Designing a nanobody against a four helix bundle protein

The target is a four helix bundle protein from Strongyloidea: MYKKLINVAFSLARDLTELQQVVLSRRRGYLSFNSPFLVMGEAERDTFDRDTKKALSQLEHAIHRLSSQIAGGVLTARDEKKHLSLVVDSLNSYLKRTAKMVTDMR

The starting nanobody, numbered sequentially along its chain, is: QVQLQESGGGLVQAGGSLRLSCAASGQTSSIGSMGWFRQAPGKEREFVALINRGIGSTYYADSVQGRFTISRDNAETTVYLQMNSLKPEDTAVYYCAASRTVFLRTAEFFSYWGQGTQVTVSS

Predicted starting complex, target first:
Amino acid sequence: MYKKLINVAFSLARDLTELQQVVLSRRRGYLSFNSPFLVMGEAERDTFDRDTKKALSQLEHAIHRLSSQIAGGVLTARDEKKHLSLVVDSLNSYLKRTAKMVTDMR
Amino acid sequence: QVQLQESGGGLVQAGGSLRLSCAASGQTSSIGSMGWFRQAPGKEREFVALINRGIGSTYYADSVQGRFTISRDNAETTVYLQMNSLKPEDTAVYYCAASRTVFLRTAEFFSYWGQGTQVTVSS
Repeated sequence: MYKKLINVAFSLARDLTELQQVVLSRRRGYLSFNSPFLVMGEAERDTFDRDTKKALSQLEHAIHRLSSQIAGGVLTARDEKKHLSLVVDSLNSYLKRTAKMVTDMR
Repeated sequence: QVQLQESGGGLVQAGGSLRLSCAASGQTSSIGSMGWFRQAPGKEREFVALINRGIGSTYYADSVQGRFTISRDNAETTVYLQMNSLKPEDTAVYYCAASRTVFLRTAEFFSYWGQGTQVTVSS
């Protein structure tokens, strides 16, 4: 069980990194005058904002589910439970930094 | 690097059932999740269902929850969408999609797409 939850945490960190890469890719397109991504109208910005908010919400929900599994007694070892709780804290911090990156890009 | 092939679409009466299949080939080890999106004429492509690699968690759009079931074969290279209690509103082109991500369900995070299969539900 502990290994499965650690693998979930690793996947969440990787997904957050992928989300950051998509956001940075869009930002890079804004800075390139020869890029088709430079032509991003109001409707395209609204769609991007909506989709990145959905992605953040999906990852927040998945982190919450992991936290609930840790609290719900699936782990009997106290050290494993404490370690995974610290990992969840780190994931929540990473999520908040990612959300700030999305907000600051507007 | 990853090719996706859908099958199983067609015409069915309301209340009926269809089963869609999607086979992945190529560099399938890079897939973190596979799922289905659909697009009705004049509408945005919308998420339908997802199954993630390894842990096998499933996710459904609210509009299909309880009626559709996503599953996979033992090799995790083929996914199936069982569609029960079909409604005319389910009429769309259904696309198989795969992502390197595990939990994300918006289309922009899916790098690999099938050609689509038409599902038509008559009243």

Binding has not been measured, and all structures and outcomes here are computed predictions.

What does V102R+L104R+T106Y do to the binder's CDR3 loop, where Val102 touches target Ser11 and Asp15, Leu104 rests on target Ala55 and Leu59, and Thr106 meets target Lys54? Predicted binding is weaker, so the starting design remains the template, the best design so far. The nanobody docks differently: Arg102 forms a salt bridge with target Asp15 but lies near the like-charged target Arg14, Arg104 meets target Val22, and Tyr106 only grazes the surface. Putting a charge on a hydrophobic patch may contribute, but the substitutions cannot be judged separately.

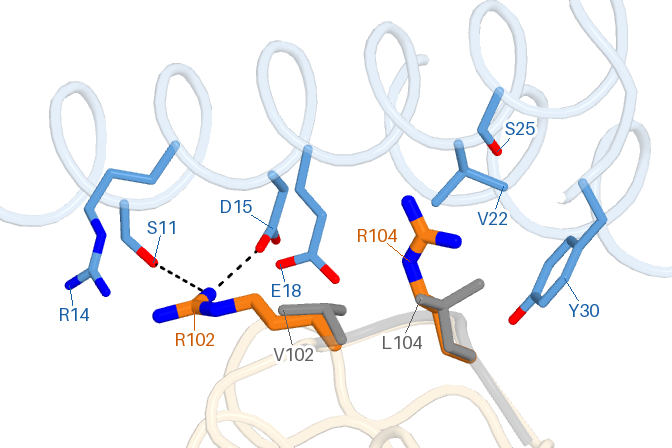
V102R and L104R near target Arg14, Asp15 and Val22, with the old binder laid onto the new pose, old side chains gray, new ones orange and target residues blue. In every panel, a dashed line is a polar contact in that particular model; some don't hold up in repeat predictions, and the text doesn't count them.

How does R100Y+F103Q+E108R fare, given that Arg100 brushes target Arg14, Phe103 sits against target Ser11, Leu12 and Ala62, and Glu108 lies near target Asp51? The predicted loss is large. The nanobody cannot be placed reliably, so there are no new contacts to interpret. Losing the phenyl ring is a plausible cause, though this trial does not isolate it.

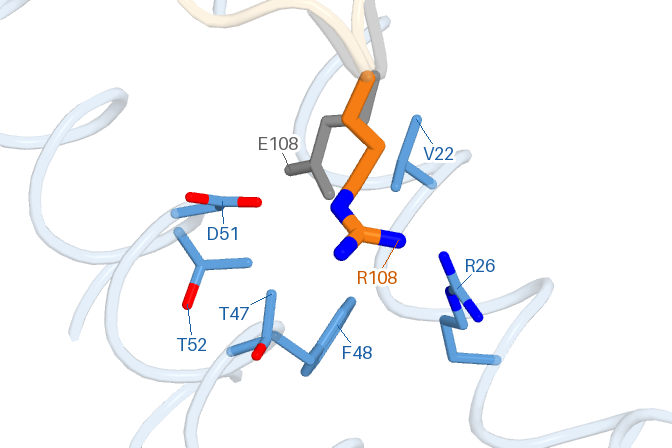
E108R near target Phe48 and Asp51, with the variant laid onto the template's pose.

What happens with F103L alone, which offers target Ser11, Leu12 and Ala62 a leucine in place of the ring they touch? The modelled interface deteriorates sharply, and again no trustworthy pose emerges. Hydrophobicity alone seems insufficient here; the site probably needs the size and flat shape of phenylalanine.

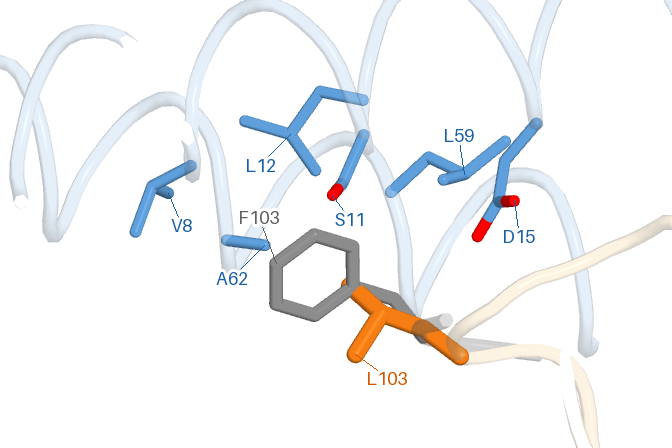
F103L beside target Ser11, Leu12 and Ala62.

Binder Val102 touches target Ser11 and makes a backbone hydrogen bond to target Asp15, so what follows from enlarging it with V102F? The result is a predicted gain, and the variant becomes the template. Phe102 keeps the hydrogen bond and spreads across target Ser11, Arg14 and Asp15, while binder Glu108 now leans on target Asp51. The ring likely covers helix surface that valine cannot reach.

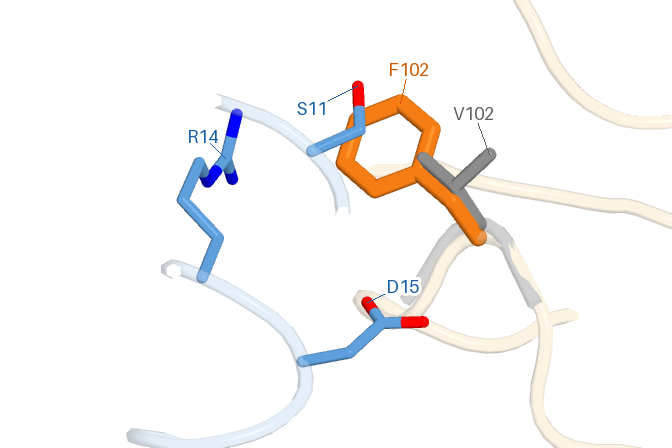
V102F beside target Ser11, Arg14 and Asp15.

What is the effect of E108R, which reverses the charge of a binder glutamate lying against the negative target Asp51? It is predicted to be deleterious, and the template stands. The pose changes, and Arg108 pairs with target Asp15 instead, touching target Leu59 and approaching the positive target Arg65. A charge that looks locally complementary can apparently find another partner and favor a poorer overall arrangement.

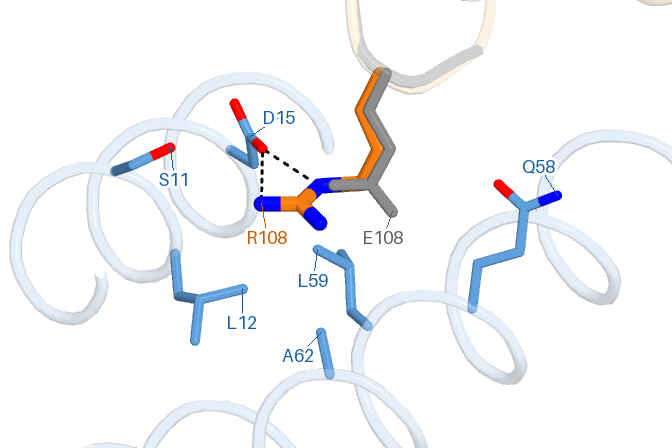
E108R near target Asp15 and Leu59, with the old binder laid onto the new pose.

How does the template respond to F102K, at the ring that covers target Ser11, Arg14 and Asp15? Predicted binding is much weaker. Lys102 retains only the backbone hydrogen bond to target Asp15, with no salt bridge. A flexible, charged chain probably cannot replace the broad packing surface of the ring.

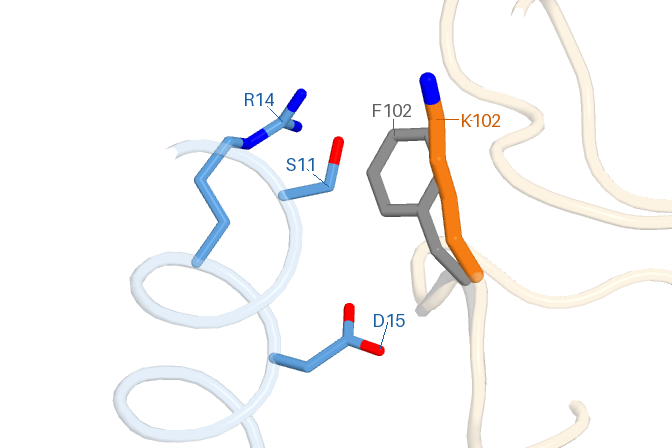
F102K beside target Ser11, Arg14 and Asp15.

What does F103A do, trimming the side chain that meets target Ser11, Leu12 and Ala62 to a methyl group? The predicted effect is strongly negative, and the binder's position becomes uncertain. Together with the leucine result, this suggests that binder Phe103 anchors the loop.

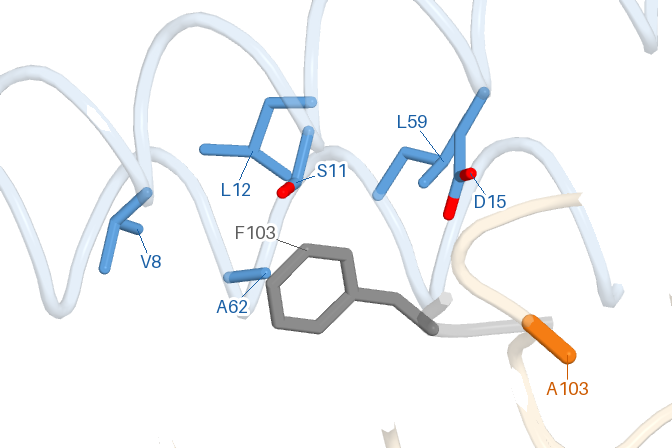
F103A near target Ser11, Leu12 and Ala62, with the variant laid onto the template's pose.

What comes of R105Q+T106I+E108W, where Arg105 contacts target Gln58, Thr106 touches target Lys54, and Glu108 presses on target Asp51? The modelled interface improves, and all three substitutions enter the template. Gln105 preserves the packing and backbone hydrogen bond with target Gln58. Ile106 spans target Asp51, Lys54, Ala55 and Gln58, and Trp108 lies against target Val22, Phe48 and Asp51, hydrogen bonding to the last. Binder Phe109 loses touch with target Ala55. Added nonpolar packing and relief of charge repulsion are likely reasons, though no single substitution can take the credit.

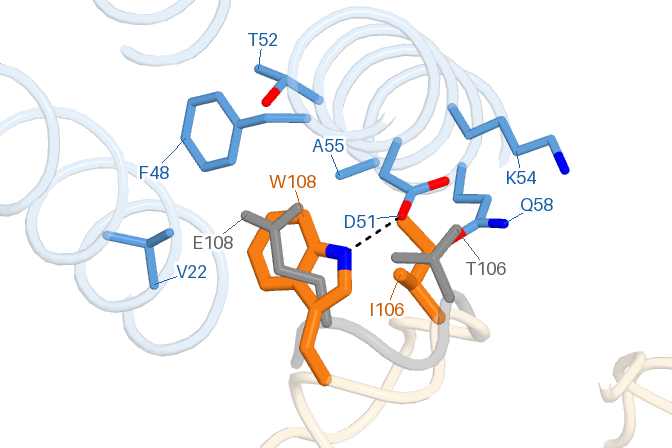
E108W and T106I among target Val22, Phe48, Asp51, Lys54, Ala55 and Gln58.

With binder Trp108 now against target Val22, Phe48 and Asp51, what does W108R do? Predicted binding is stronger, and Arg108 is carried forward. It lies along target Phe48 and forms a salt bridge with target Asp51, while binder Phe109 regains target Ala55. Arginine here was a predicted loss earlier, and the two variants differ only at binder positions 105 and 106. Those neighbors may now hold the loop so that the charge meets Asp51.

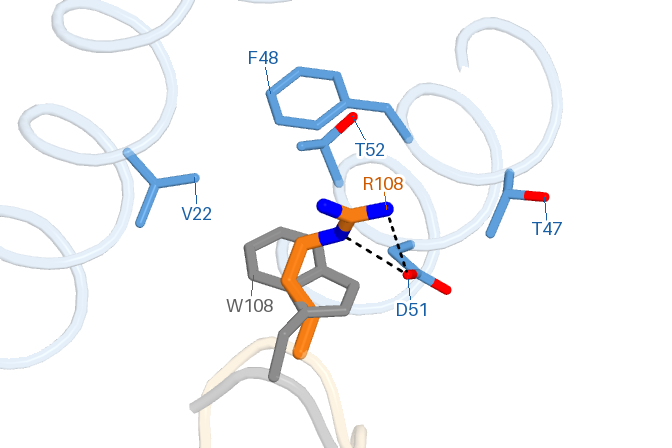
W108R beside target Val22, Phe48 and Asp51.

How does T101D fare at a binder threonine that rests on target Asp15 and Glu18? It brings a large predicted loss. In a different pose, Asp101 forms a salt bridge with target Lys54 while sitting close to target Asp51. Repulsion from the two acidic residues at its original site probably drives the rearrangement.

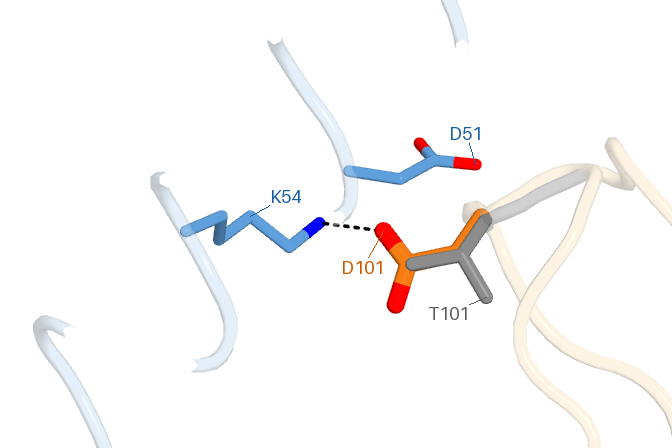
T101D near target Asp51 and Lys54, with the old binder laid onto the new pose.

What happens when R108L replaces the arginine that touches target Phe48 and pairs with target Asp51? The substitution is predicted to be neutral, and the template keeps Arg108. Leu108 has no salt bridge but nestles against target Val22 and Phe48. Hydrophobic contact appears to compensate, so the charge pair looks optional.

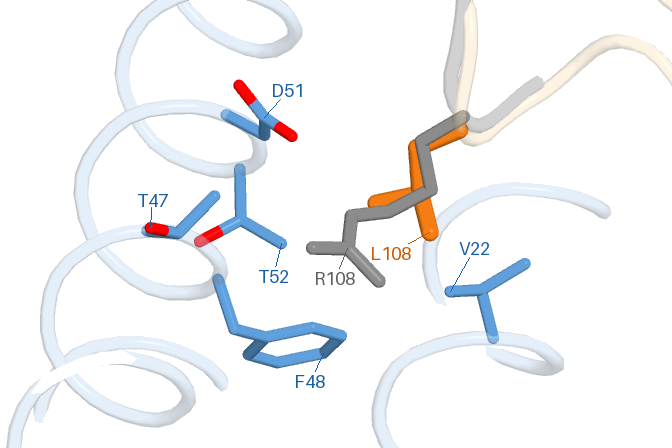
R108L beside target Val22, Phe48 and Asp51.

In CDR2, what does I55M change for a binder residue that touches target Val8? Predicted binding is about the same, and Ile55 stays. Methionine also reaches target Val8, although binder Tyr59 loses a hydrogen bond to target Arg65. Either nonpolar side chain seems adequate for this contact.

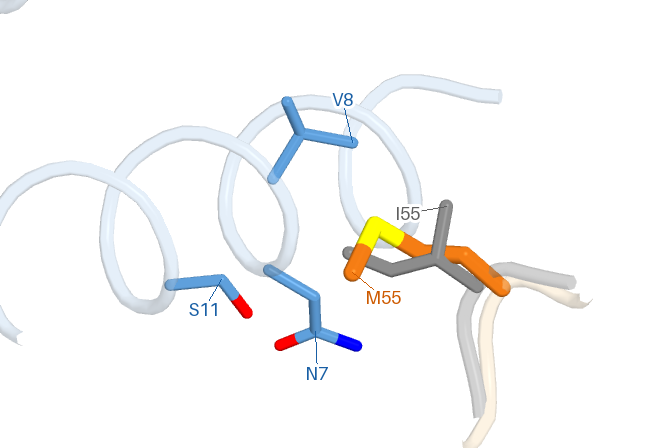
I55M beside target Asn7, Val8 and Ser11.

And what of S30T in CDR1, where the binder's serine has no consistent contact with the target? The modelled interface is essentially unchanged, and the template keeps Ser30. Thr30 only skims target Arg14, so the position is probably too peripheral for an extra methyl group to matter.

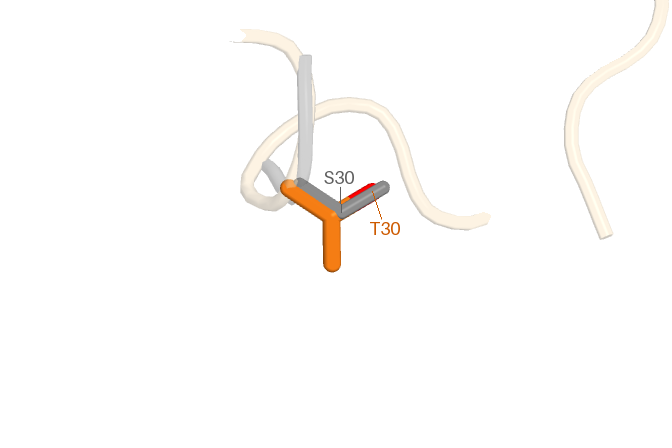
S30T, with no target residue near enough to be drawn.

What results from T101H+F102Q+F103Y, where Thr101 meets target Asp15 and Glu18, Phe102 covers target Ser11 and Arg14, and Phe103 sits on target Ser11, Leu12 and Ala62? The combination is predicted to be highly deleterious. His101 hydrogen bonds to target Glu18 but leaves Asp15, Gln102 keeps only its backbone bond to target Asp15, and Tyr103 retains the contacts of phenylalanine. The lost packing at 102 resembles F102K and may explain the result, though the other substitutions could also contribute.

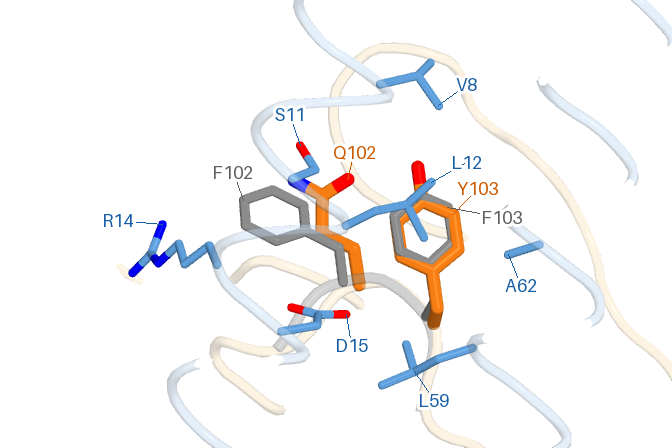
F103Y and F102Q among target Ser11, Leu12, Arg14, Asp15 and Ala62.

What is the effect of F109I on a binder position whose ring lies across target Leu19, Val22 and Ala55? The modelled interface deteriorates. Ile109 makes only glancing contact with target Val22, and binder Arg108 loses its packing against target Asp51. Isoleucine is probably too short to span this hydrophobic patch.

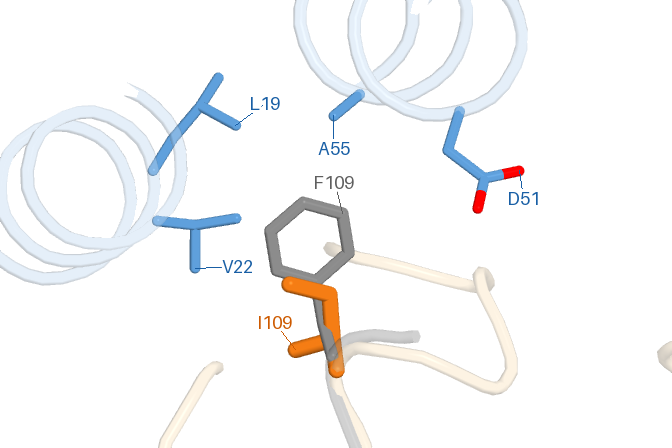
F109I beside target Leu19, Val22, Asp51 and Ala55.

What does T101I do, placing a nonpolar branched side chain where threonine touches target Asp15 and Glu18? The predicted effect is negative, so Thr101 remains. Ile101 touches the same residues, and binder Phe102 even gains packing against target Asp15, so the contacts do not explain the loss. A small polar group may simply suit these acidic surroundings better.

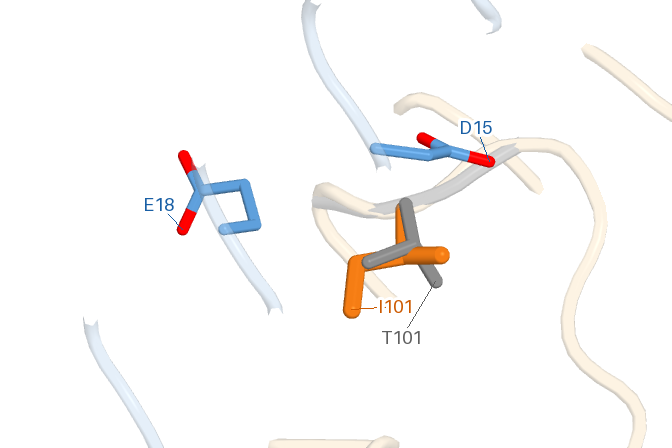
T101I beside target Asp15 and Glu18.

The best design overall carries V102F+R105Q+T106I+E108R, with a confidently modelled interface and a large predicted gain over the start: QVQLQESGGGLVQAGGSLRLSCAASGQTSSIGSMGWFRQAPGKEREFVALINRGIGSTYYADSVQGRFTISRDNAETTVYLQMNSLKPEDTAVYYCAASRTFFLQIARFFSYWGQGTQVTVSS

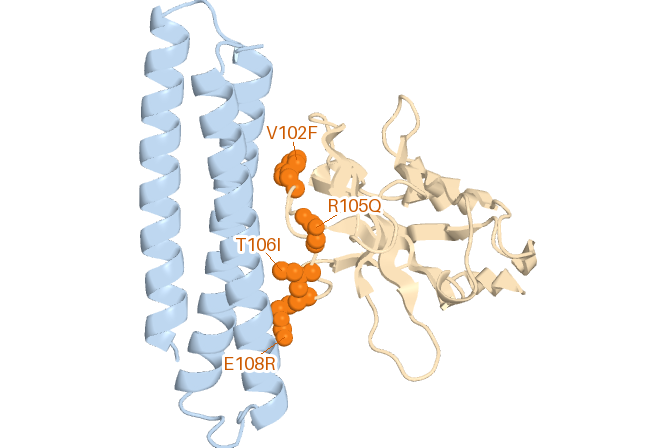
The whole final complex, with the target pale blue, the binder pale orange and side chains that differ from the start as orange spheres.

The predictions favor a binder that lays CDR3 across the target's helices. Phenylalanine is preferred at binder positions 102, 103 and 109, covering target Ser11 and Arg14, Leu12 and Ala62, and Leu19, Val22 and Ala55 respectively. Binder Leu104 and Ile106 add nonpolar packing around target Ala55, while backbone hydrogen bonds link binder positions 102 and 103 to target Asp15, and Gln105 to target Gln58. Alongside Gln105 and Ile106, binder position 108 does about equally well with arginine facing target Asp51 or leucine facing target Val22 and Phe48. Small, polar threonine is favored at binder position 101, and position 55 accepts isoleucine or methionine. The predictions argue against replacing the three phenylalanines with smaller or polar side chains, putting aspartate or isoleucine at 101, and adding a complementary charge without regard to the neighboring loop residues.